Substitutions in a nanobody modelled against plant intracellular Ras-group-related LRR protein 7

The target is plant intracellular Ras-group-related LRR protein 7 from Poaceae.

Target sequence: MGCCSSRSSDSPASRVTRWRSTGIVALRDARLKEVPNEVLQVGNSLRTLDLTNNKLVEIPQEIGTLANMQRLVYVFFHVQP

Starting nanobody, numbered sequentially along the chain: QVQLVQSGGGLVQAGGSLRLSCAASVRLSSILVMGWYRQAPGKQRELVADIYFNGRTNYADSGKGRFTISRDNAKNTVYLQMNRLKPEDTAVYYCHAKLFKSLTEDAWGQGTQVTVSS

The two are predicted to dock like this:
């Protein structure tokens, strides 16, 4: 009975570990009103943050201090000029 | 409330150069993206160039290769260097910024006229 009770791959710790490994956080279409704190835990490993199609009114200013950020997508439609 | 104060602009002959400046009332580290739009009479406002907090830049095709956006974090200022100006570049140029803490509100400068005579 207990063999199917396992830690979800969606646990905060597991997500941060995966995100640190890839440098990519994609949280699209998630109806987010704020950026989850787990994103900040990725730290300087974060290279791409995709927040497309959410309900955000702000992004934590700490994101702007991350040295390796290459892409930040936050609009409803991802459009580059 | 963020204020954007523009300087530069004016009248120049075709082939000339101008540098536009835009000083922000906050540190540039608070700004997600900052840049320039322009609007000619009877035309829609269009992006010219912008620069993101990480230094990534984007340019509209109309100015690519002639225009350069840059920033000076110590002065909280973004610059648009416009070279080889053409009469088609005549427009009002607006500085624009979007802050991390207010994604639903944009800040705009007062506008500056750029006129390129043939």
């Amino acid at each position: 009975m207990g063999c199917c009770s396992s830690r979800s791959s969606d646990s905060p710790a597991s997500r941060v570990t995966r995100w640190r490994s890839t440098g990519i956080v994609a949280l699209r279409d998630a109806r987010l009103k704020e950026v989850p704190n787990e994103v900040l835990q990725v730290g300087n490993s974060l290279r791409t943050l995709d927040l497309t199609n959410n309900k955000l009114v702000e992004i934590p200013q700490e994101i702007g201090t991350l040295a390796n950020m290459q892409r930040l997508v936050y609009v409803f439609f991802h459009v580059q000029p | 409330q963020v204020q954007l104060v523009q300087s530069g602009g004016g009248l120049v002959q075709a082939g000339g150069s101008l540098r536009l400046s835009c000083a922000a009332s906050v540190r540039l580290s608070s700004i997600l993206v900052m840049g320039w739009y322009r609007q000619a009479p009877g035309k829609q406002r269009e992006l010219v160039a912008d620069i993101y907090f990480n230094g990534r830049t984007n340019y509209a095709d109309s100015g690519k290769g002639r225009f350069t956006i840059s920033r000076d974090n110590a002065k909280n200022t973004v610059y648009l260097q416009m070279n080889r100006l053409k009469p088609e570049d005549t427009a009002v140029y607006y500085c624009h910024a979007k802050l991390f803490k207010s994604l639903t509100e944009d800040a705009w400068g007062q506008g500056t006229q750029v006129t390129v005579s043939s």

All structures and binding effects are a prediction model's estimates, not measurements.

The prediction for the first variant is that glycine in place of the binder's Ser102 greatly weakens binding. This CDR3 serine only grazes target Val57 and Glu58, yet without it the complex cannot be modelled reliably. Glycine may make the loop too flexible. The starting design remains the running best.

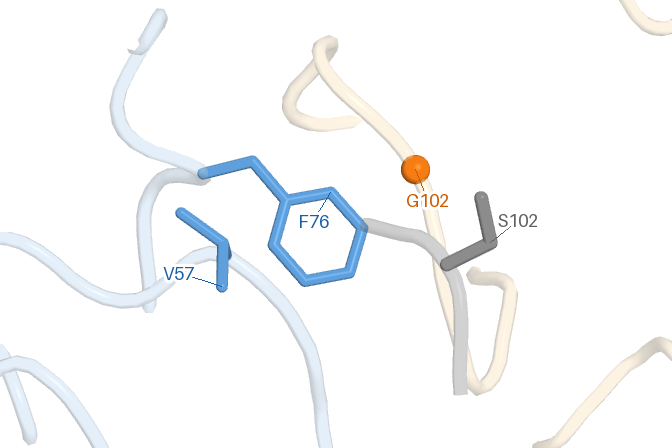
Glycine in place of Ser102 near target Val57 and Phe76, with the old side chain gray, the new one orange and target residues blue. Each close-up shows one of several predicted models, with close polar atoms joined by dashes; the text follows the consensus of the predictions, so the two can differ.

Should asparagine in place of Ser30 and alanine in place of Leu103 be adopted, the target is expected to be held more weakly. Ser30, in CDR1, hydrogen-bonds to target Gln61. Leu103, in CDR3, lies against target residues Leu56 to Ile59 and Tyr74, and forms a main-chain hydrogen bond with target Val57. The variant's placement is uncertain. Alanine could fill little of the leucine's space, but the two effects are not separated here.

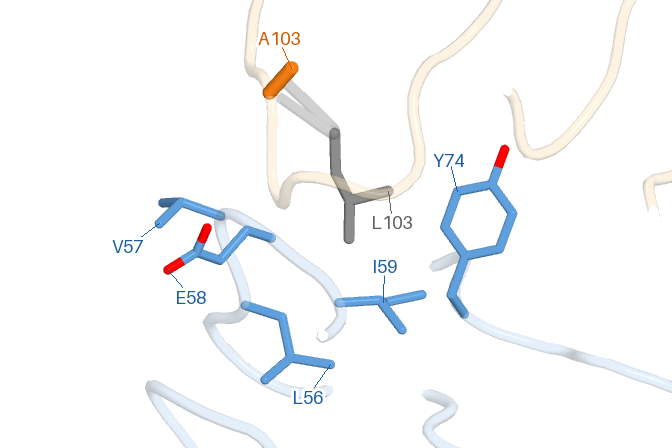
Alanine in place of Leu103, overlaid on the earlier pose beside target Leu56 to Ile59 and Tyr74.

With tyrosine in place of both Arg56 and Phe100, the binder is expected to bind less tightly. Phe100, in CDR3, rests on target Ile59, Gln61 and Gly64 and shares a backbone hydrogen bond with that isoleucine. Arg56, in CDR2, sits near the like charge of target Arg71. Any relief from repulsion brings no net benefit, and no dependable pose emerges.

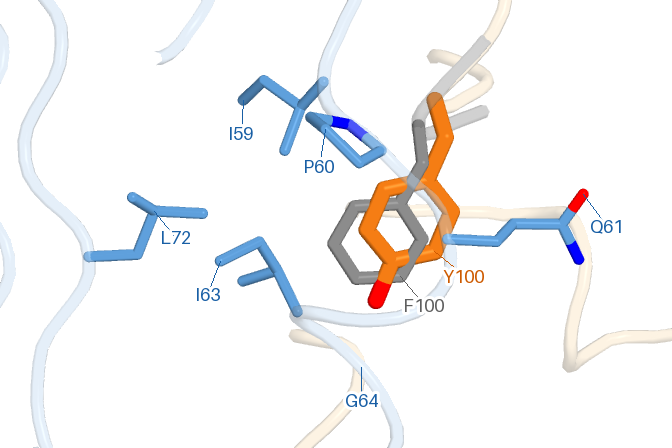
Tyrosine in place of Phe100, with target Ile59, Gln61, Gly64 and Leu72.

With isoleucine in place of Asn58, the binder's predicted hold is essentially unchanged. This CDR2 asparagine only brushes target Gln80, and isoleucine finds no lasting partner, suggesting a peripheral position. The substitution is not kept.

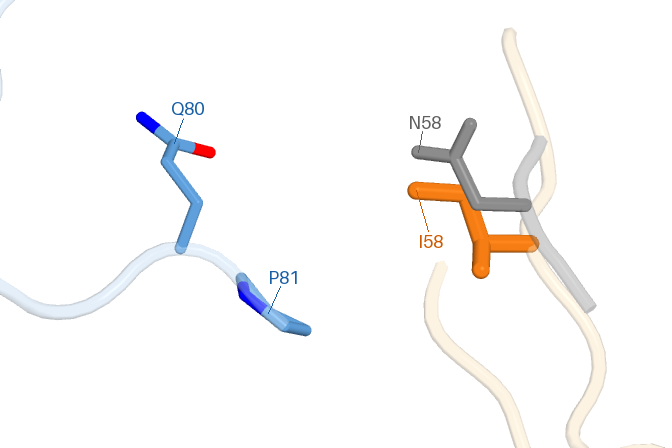
Isoleucine in place of Asn58, with target Gln80 and Pro81.

The model suggests that leucine in place of Phe53, together with tryptophan in place of Phe100, greatly weakens binding. Phe53, in CDR2, covers target Gly64, Met69 and Leu72, a nonpolar patch suited to a flat ring. Both phenylalanines meet target Gly64, so the substitutions reshape adjoining parts of the interface. The resulting arrangement is unresolved, and neither can be singled out.

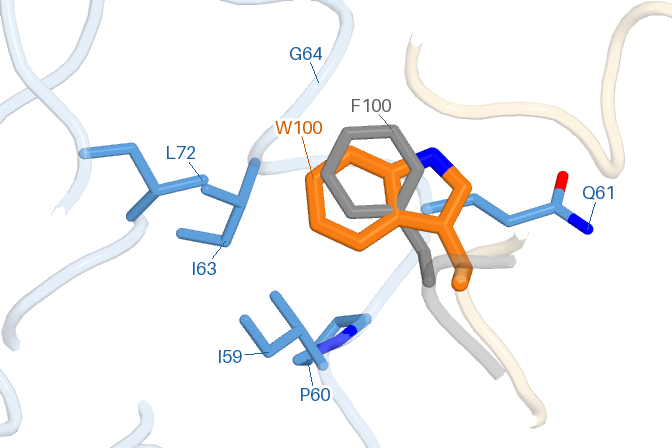
Tryptophan in place of Phe100, with target Ile59, Gln61, Ile63, Gly64 and Leu72.

Should glycine in place of Ser30 and leucine in place of Phe53 be adopted, the predicted grip on the target is weaker. Glycine lacks the hydroxyl that bonds to target Gln61, and leucine offers less surface than the ring. This is again an uncertain complex containing Leu53, which hints that the ring matters.

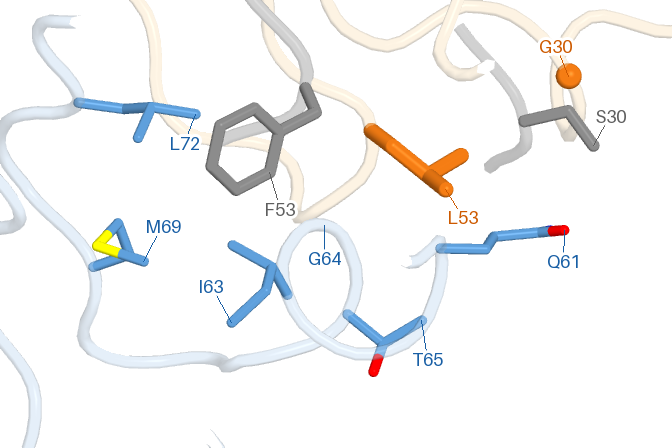
Glycine in place of Ser30 and leucine in place of Phe53, with target Gln61, Gly64, Met69 and Leu72.

With arginine in place of Asn58 and leucine in place of Phe100, the binder is expected to bind less tightly, and it has no well-defined position. Since position 58 has already tolerated a change, losing the aromatic surface over target Ile59 and Gly64 is the likelier cause, although the added charge could contribute.

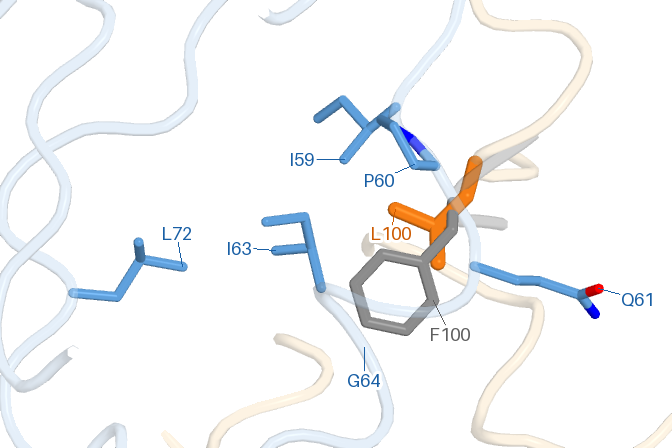
Leucine in place of Phe100, with target Ile59, Gln61 and Gly64.

With aspartate in place of Ser29 and proline in place of Leu103, the modelled hold loosens sharply. Ser29, in CDR1, makes only glancing contact with target Gln61. Proline lacks an amide hydrogen and restricts the backbone, so it could disrupt the pairing of position 103 with target Val57. The pose is too uncertain to confirm this or to clear the aspartate.

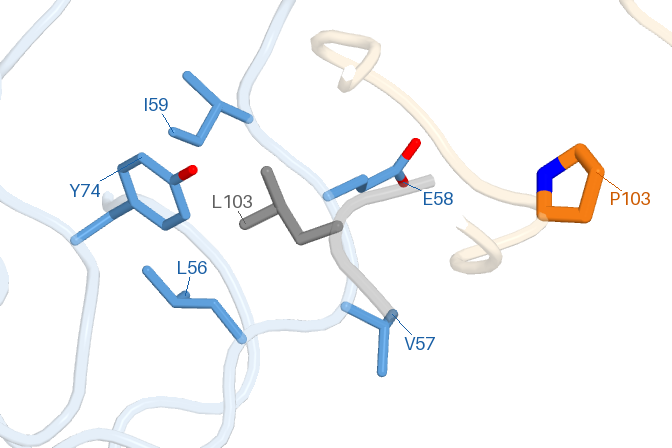
Proline in place of Leu103, overlaid on the earlier pose beside target Leu56 to Ile59 and Tyr74.

The prediction is that tyrosine in place of Asn58 leaves binding about the same. The slight contact with target Gln80 gives way to no stable interaction, and the binder's Phe100 stops resting on target Gln61. Like isoleucine, tyrosine appears to have little to engage here, and it is not retained.

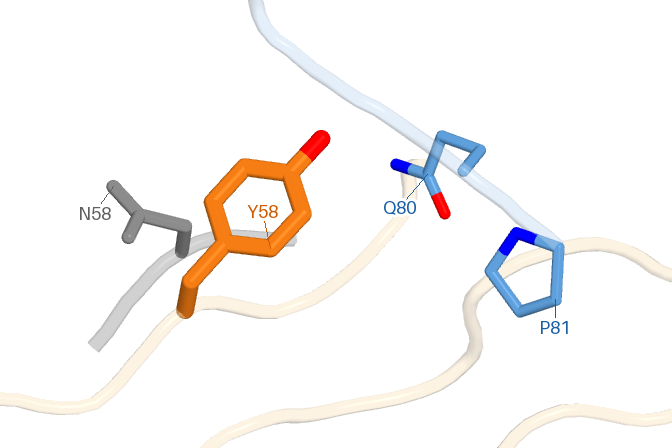
Tyrosine in place of Asn58, with target Gln80 and Pro81.

Should isoleucine in place of Asn54 and tyrosine in place of Lys101 be adopted, the target is expected to be held far more weakly. The binder's Asn54, in CDR2, hydrogen-bonds to the backbone of target Gln70, which an isoleucine side chain cannot do. Lys101, in CDR3, leans on target Gln61, where a rigid ring may fit poorly. Either could explain why no convincing complex forms.

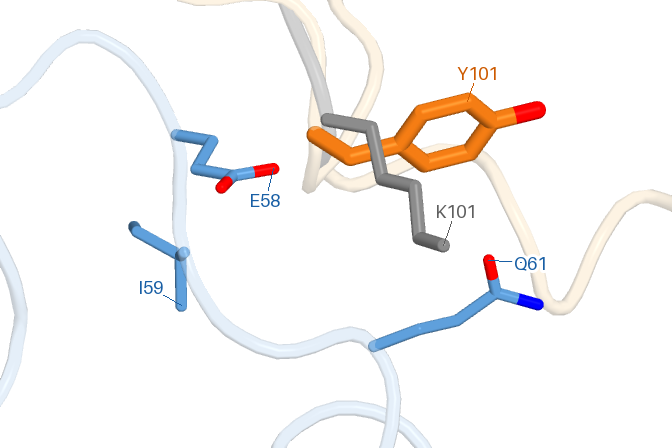
Tyrosine in place of Lys101, overlaid on the earlier pose beside target Glu58, Ile59 and Gln61.

With asparagine in place of Ser30 and tyrosine in place of Phe100, the binder is expected to bind about as tightly. Asn30 keeps the hydrogen bond to target Gln61, and Tyr100 reproduces the phenylalanine's contacts. Their tolerance here suggests that Ala103 and Tyr56, their respective earlier partners, account for those losses. The starting design is still the running best.

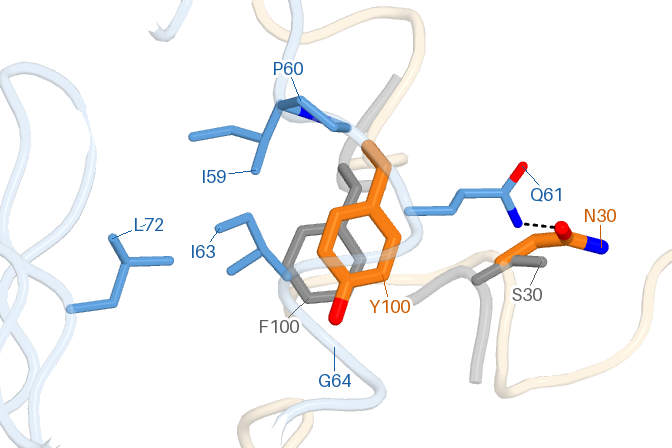
Asparagine in place of Ser30 and tyrosine in place of Phe100, with target Ile59, Gln61 and Gly64.

With proline in place of Leu103 and glycine in place of Glu105, the predicted hold loosens greatly. Glu105 has no persistent contact with the target, whereas Leu103 supplies both packing and backbone pairing. As with the earlier proline variant, no reliable pose is found. This points toward the proline, though glycine may also unsettle CDR3.

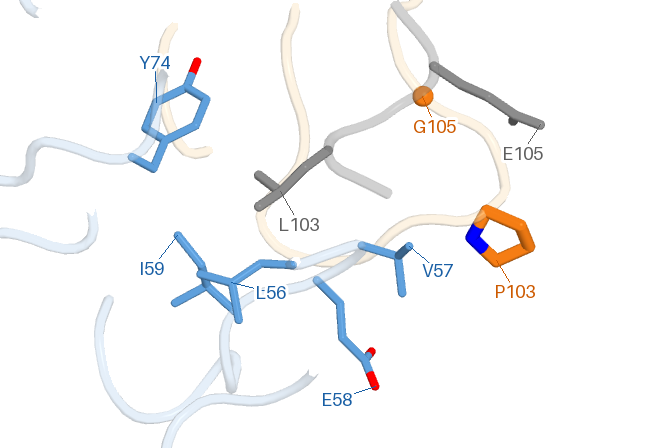
Proline in place of Leu103 and glycine in place of Glu105, overlaid on the earlier pose beside target Leu56 to Ile59 and Tyr74.

The model suggests that tryptophan in place of Phe100, made alone, strengthens binding. The larger ring keeps the phenylalanine's contacts and also reaches target Ile63 and Leu72, while the backbone bond to target Ile59 survives. The added nonpolar packing apparently outweighs the loss of the bond between the binder's Ser30 and target Gln61. The result also implicates Leu53 in the earlier pairing with tryptophan. This variant becomes the running best.

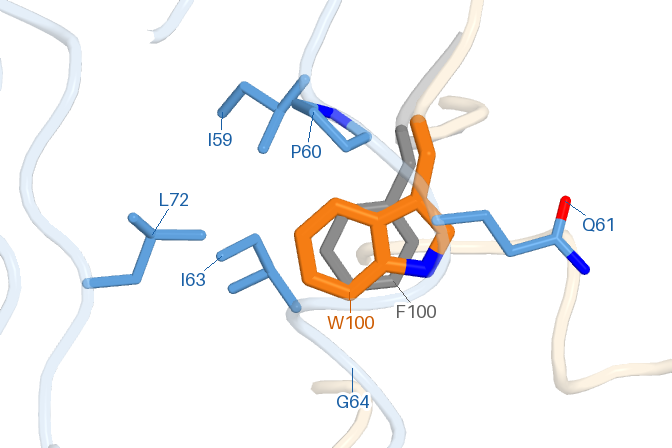
Tryptophan in place of Phe100, with target Ile59, Gln61, Ile63, Gly64 and Leu72.

Should isoleucine in place of Leu103 and arginine in place of Thr104 be adopted, the target is expected to be held more tightly. Ile103 preserves the backbone pairing and the packing along target Leu56 to Ile59, though it does not reach target Tyr74 in this model. Thr104 touches only target Val57, whereas the longer arginine also lies against target Lys55 and hydrogen-bonds to the backbone of target Leu56. That reach may explain the gain, but neither substitution is isolated. Both join Trp100 in the running best.

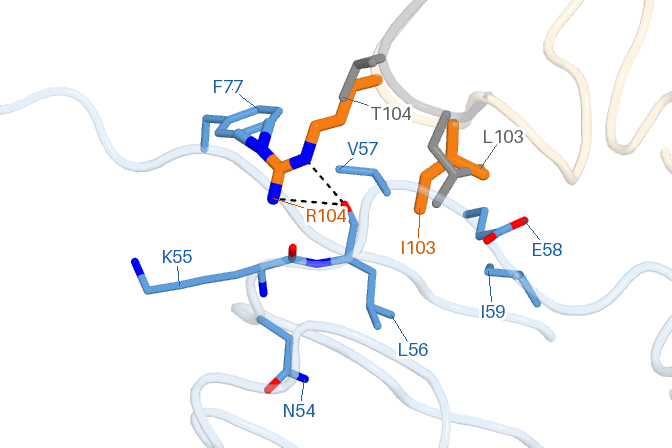
Isoleucine in place of Leu103 and arginine in place of Thr104, with target Asn54 to Ile59.

With aspartate in place of Phe53 and glutamine in place of Arg56, the binder is expected to bind much less tightly. Glutamine removes the like charge near target Arg71, but aspartate would bring a charge against the nonpolar patch at target Met69 and Leu72. Burying it there is probably costly, although the model settles on no clear arrangement and the glutamine may share responsibility.

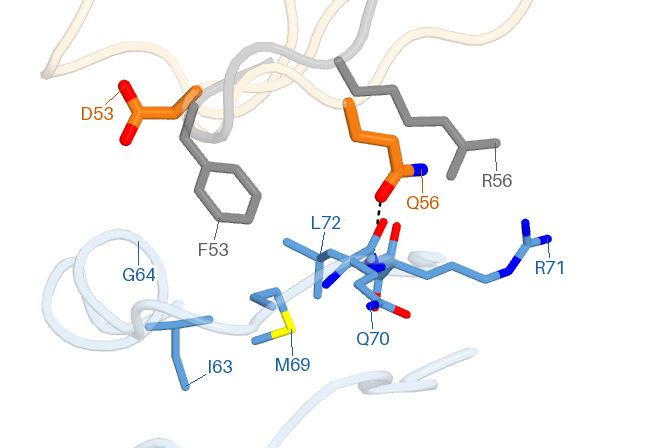
Aspartate in place of Phe53 and glutamine in place of Arg56, with target Gly64, Met69, Arg71 and Leu72.

With tryptophan in place of the binder's Asn54, the computed hold loosens markedly. In the running best, this asparagine hydrogen-bonds to the backbone of target Met69, and after the substitution the binder cannot be placed with confidence. Taken with the isoleucine variant, this suggests a need for a compact polar group beside this target loop.

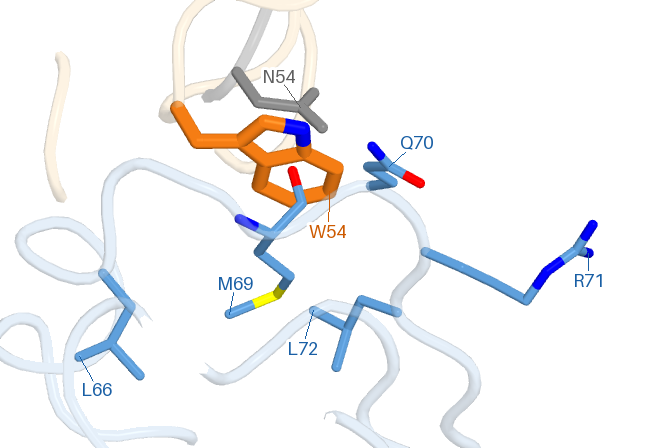
Tryptophan in place of Asn54, with target Met69, Gln70 and Arg71.

The prediction is that alanine in place of Ser30, together with isoleucine in place of Leu32, strengthens binding. Position 30 only skims target Gln61 with either side chain. Leu32 in the running best meets target Leu72 and Tyr74, while Ile32 retains only the tyrosine. These contacts do not explain the gain. Both CDR1 substitutions are carried into the running best.

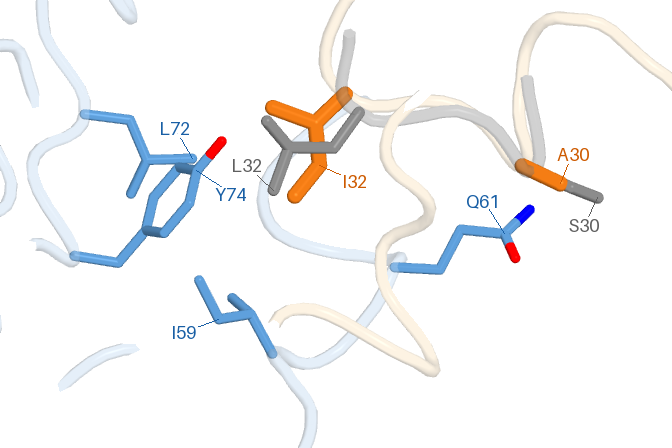
Alanine in place of Ser30 and isoleucine in place of Leu32, with target Gln61, Leu72 and Tyr74.

Should tyrosine in place of Phe53 and tryptophan in place of Arg104 be adopted, the predicted grip is far weaker. Tyr53 keeps target Gly64 but loses Met69 and Leu72, perhaps because its hydroxyl suits that patch poorly. Arg104 in the running best bonds to the backbone of target Asn54 and Leu56 and lies on target Val57 and Phe76. Trp104 keeps only the Leu56 bond and packs on target Tyr74 and Val75 instead. The binder's Ile32 and Lys98 also leave target Tyr74, and its Asn54 loses the bond to target Met69, suggesting a broad disturbance from either substitution or both.

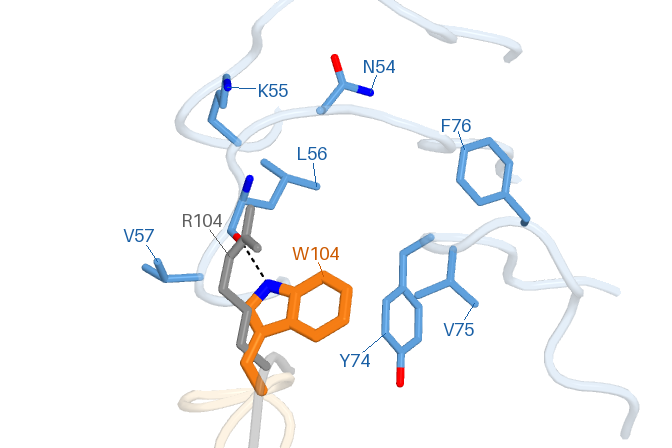
Tryptophan in place of Arg104, with target Asn54, Leu56, Val57, Tyr74, Val75 and Phe76.

With leucine in place of Ile103 and threonine in place of Arg104, the binder is expected to bind less tightly. Ile103 in the running best reaches both target Tyr74 and Phe76, and leucine misses the latter. Threonine touches only target Val57, giving up the arginine's hydrogen bonds and its contact with target Phe76. This reversal supports the value of the Ile103 and Arg104 pair, which stays.

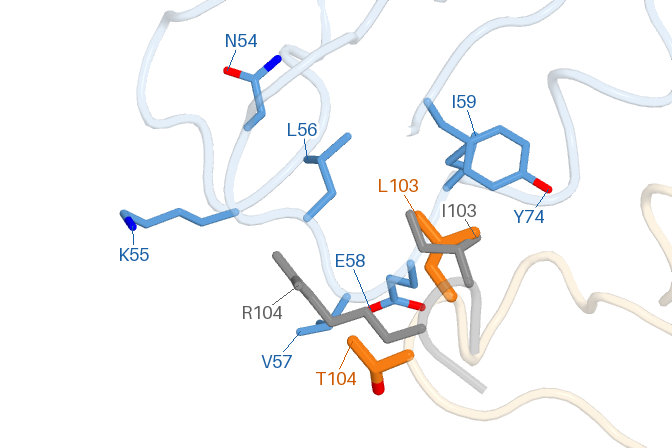
Leucine in place of Ile103 and threonine in place of Arg104, with target Asn54 to Ile59 and Tyr74.

The best design overall carries Ala30, Ile32, Trp100, Ile103 and Arg104. It is predicted to bind much more tightly than the starting nanobody, with a confidently modelled interface.

Final sequence: QVQLVQSGGGLVQAGGSLRLSCAASVRLSAIIVMGWYRQAPGKQRELVADIYFNGRTNYADSGKGRFTISRDNAKNTVYLQMNRLKPEDTAVYYCHAKLWKSIREDAWGQGTQVTVSS

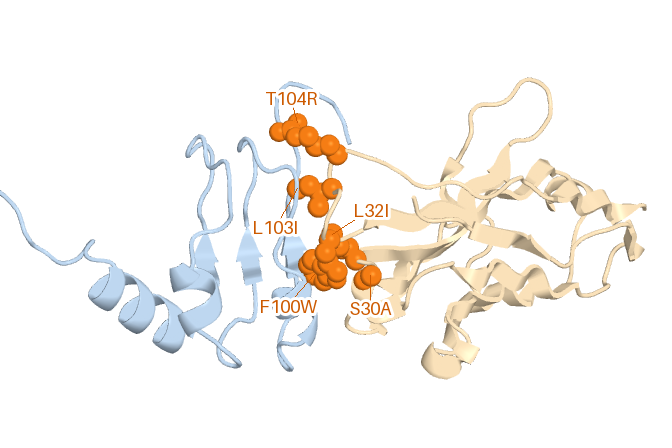
The final complex, with the target pale blue, the binder pale orange and the side chains that differ from the start as orange spheres.

For this target, the predictions favor a CDR3 that pairs its backbone with target Val57 and Ile59 through binder positions 103 and 100. Position 100 does best with a large aromatic, tryptophan, extending to target Ile63 and Leu72. Position 103 suits a branched hydrophobic residue, with isoleucine preferred when paired with an arginine at 104 that reaches the backbone of target Asn54 and Leu56. In CDR2, the predictions favor Phe53 over target Gly64, Met69 and Leu72, and the compact, polar Asn54 beside the target backbone. The binder's Ile32 and Lys98 flank target Tyr74, while position 30 needs no side-chain hydrogen bond and position 58 offers little.

The predictions argue against glycine at binder position 102 and tryptophan at 54. On the less direct evidence of paired substitutions, they also disfavor proline or alanine at 103, leucine at 100, and replacing Phe53 or Arg56.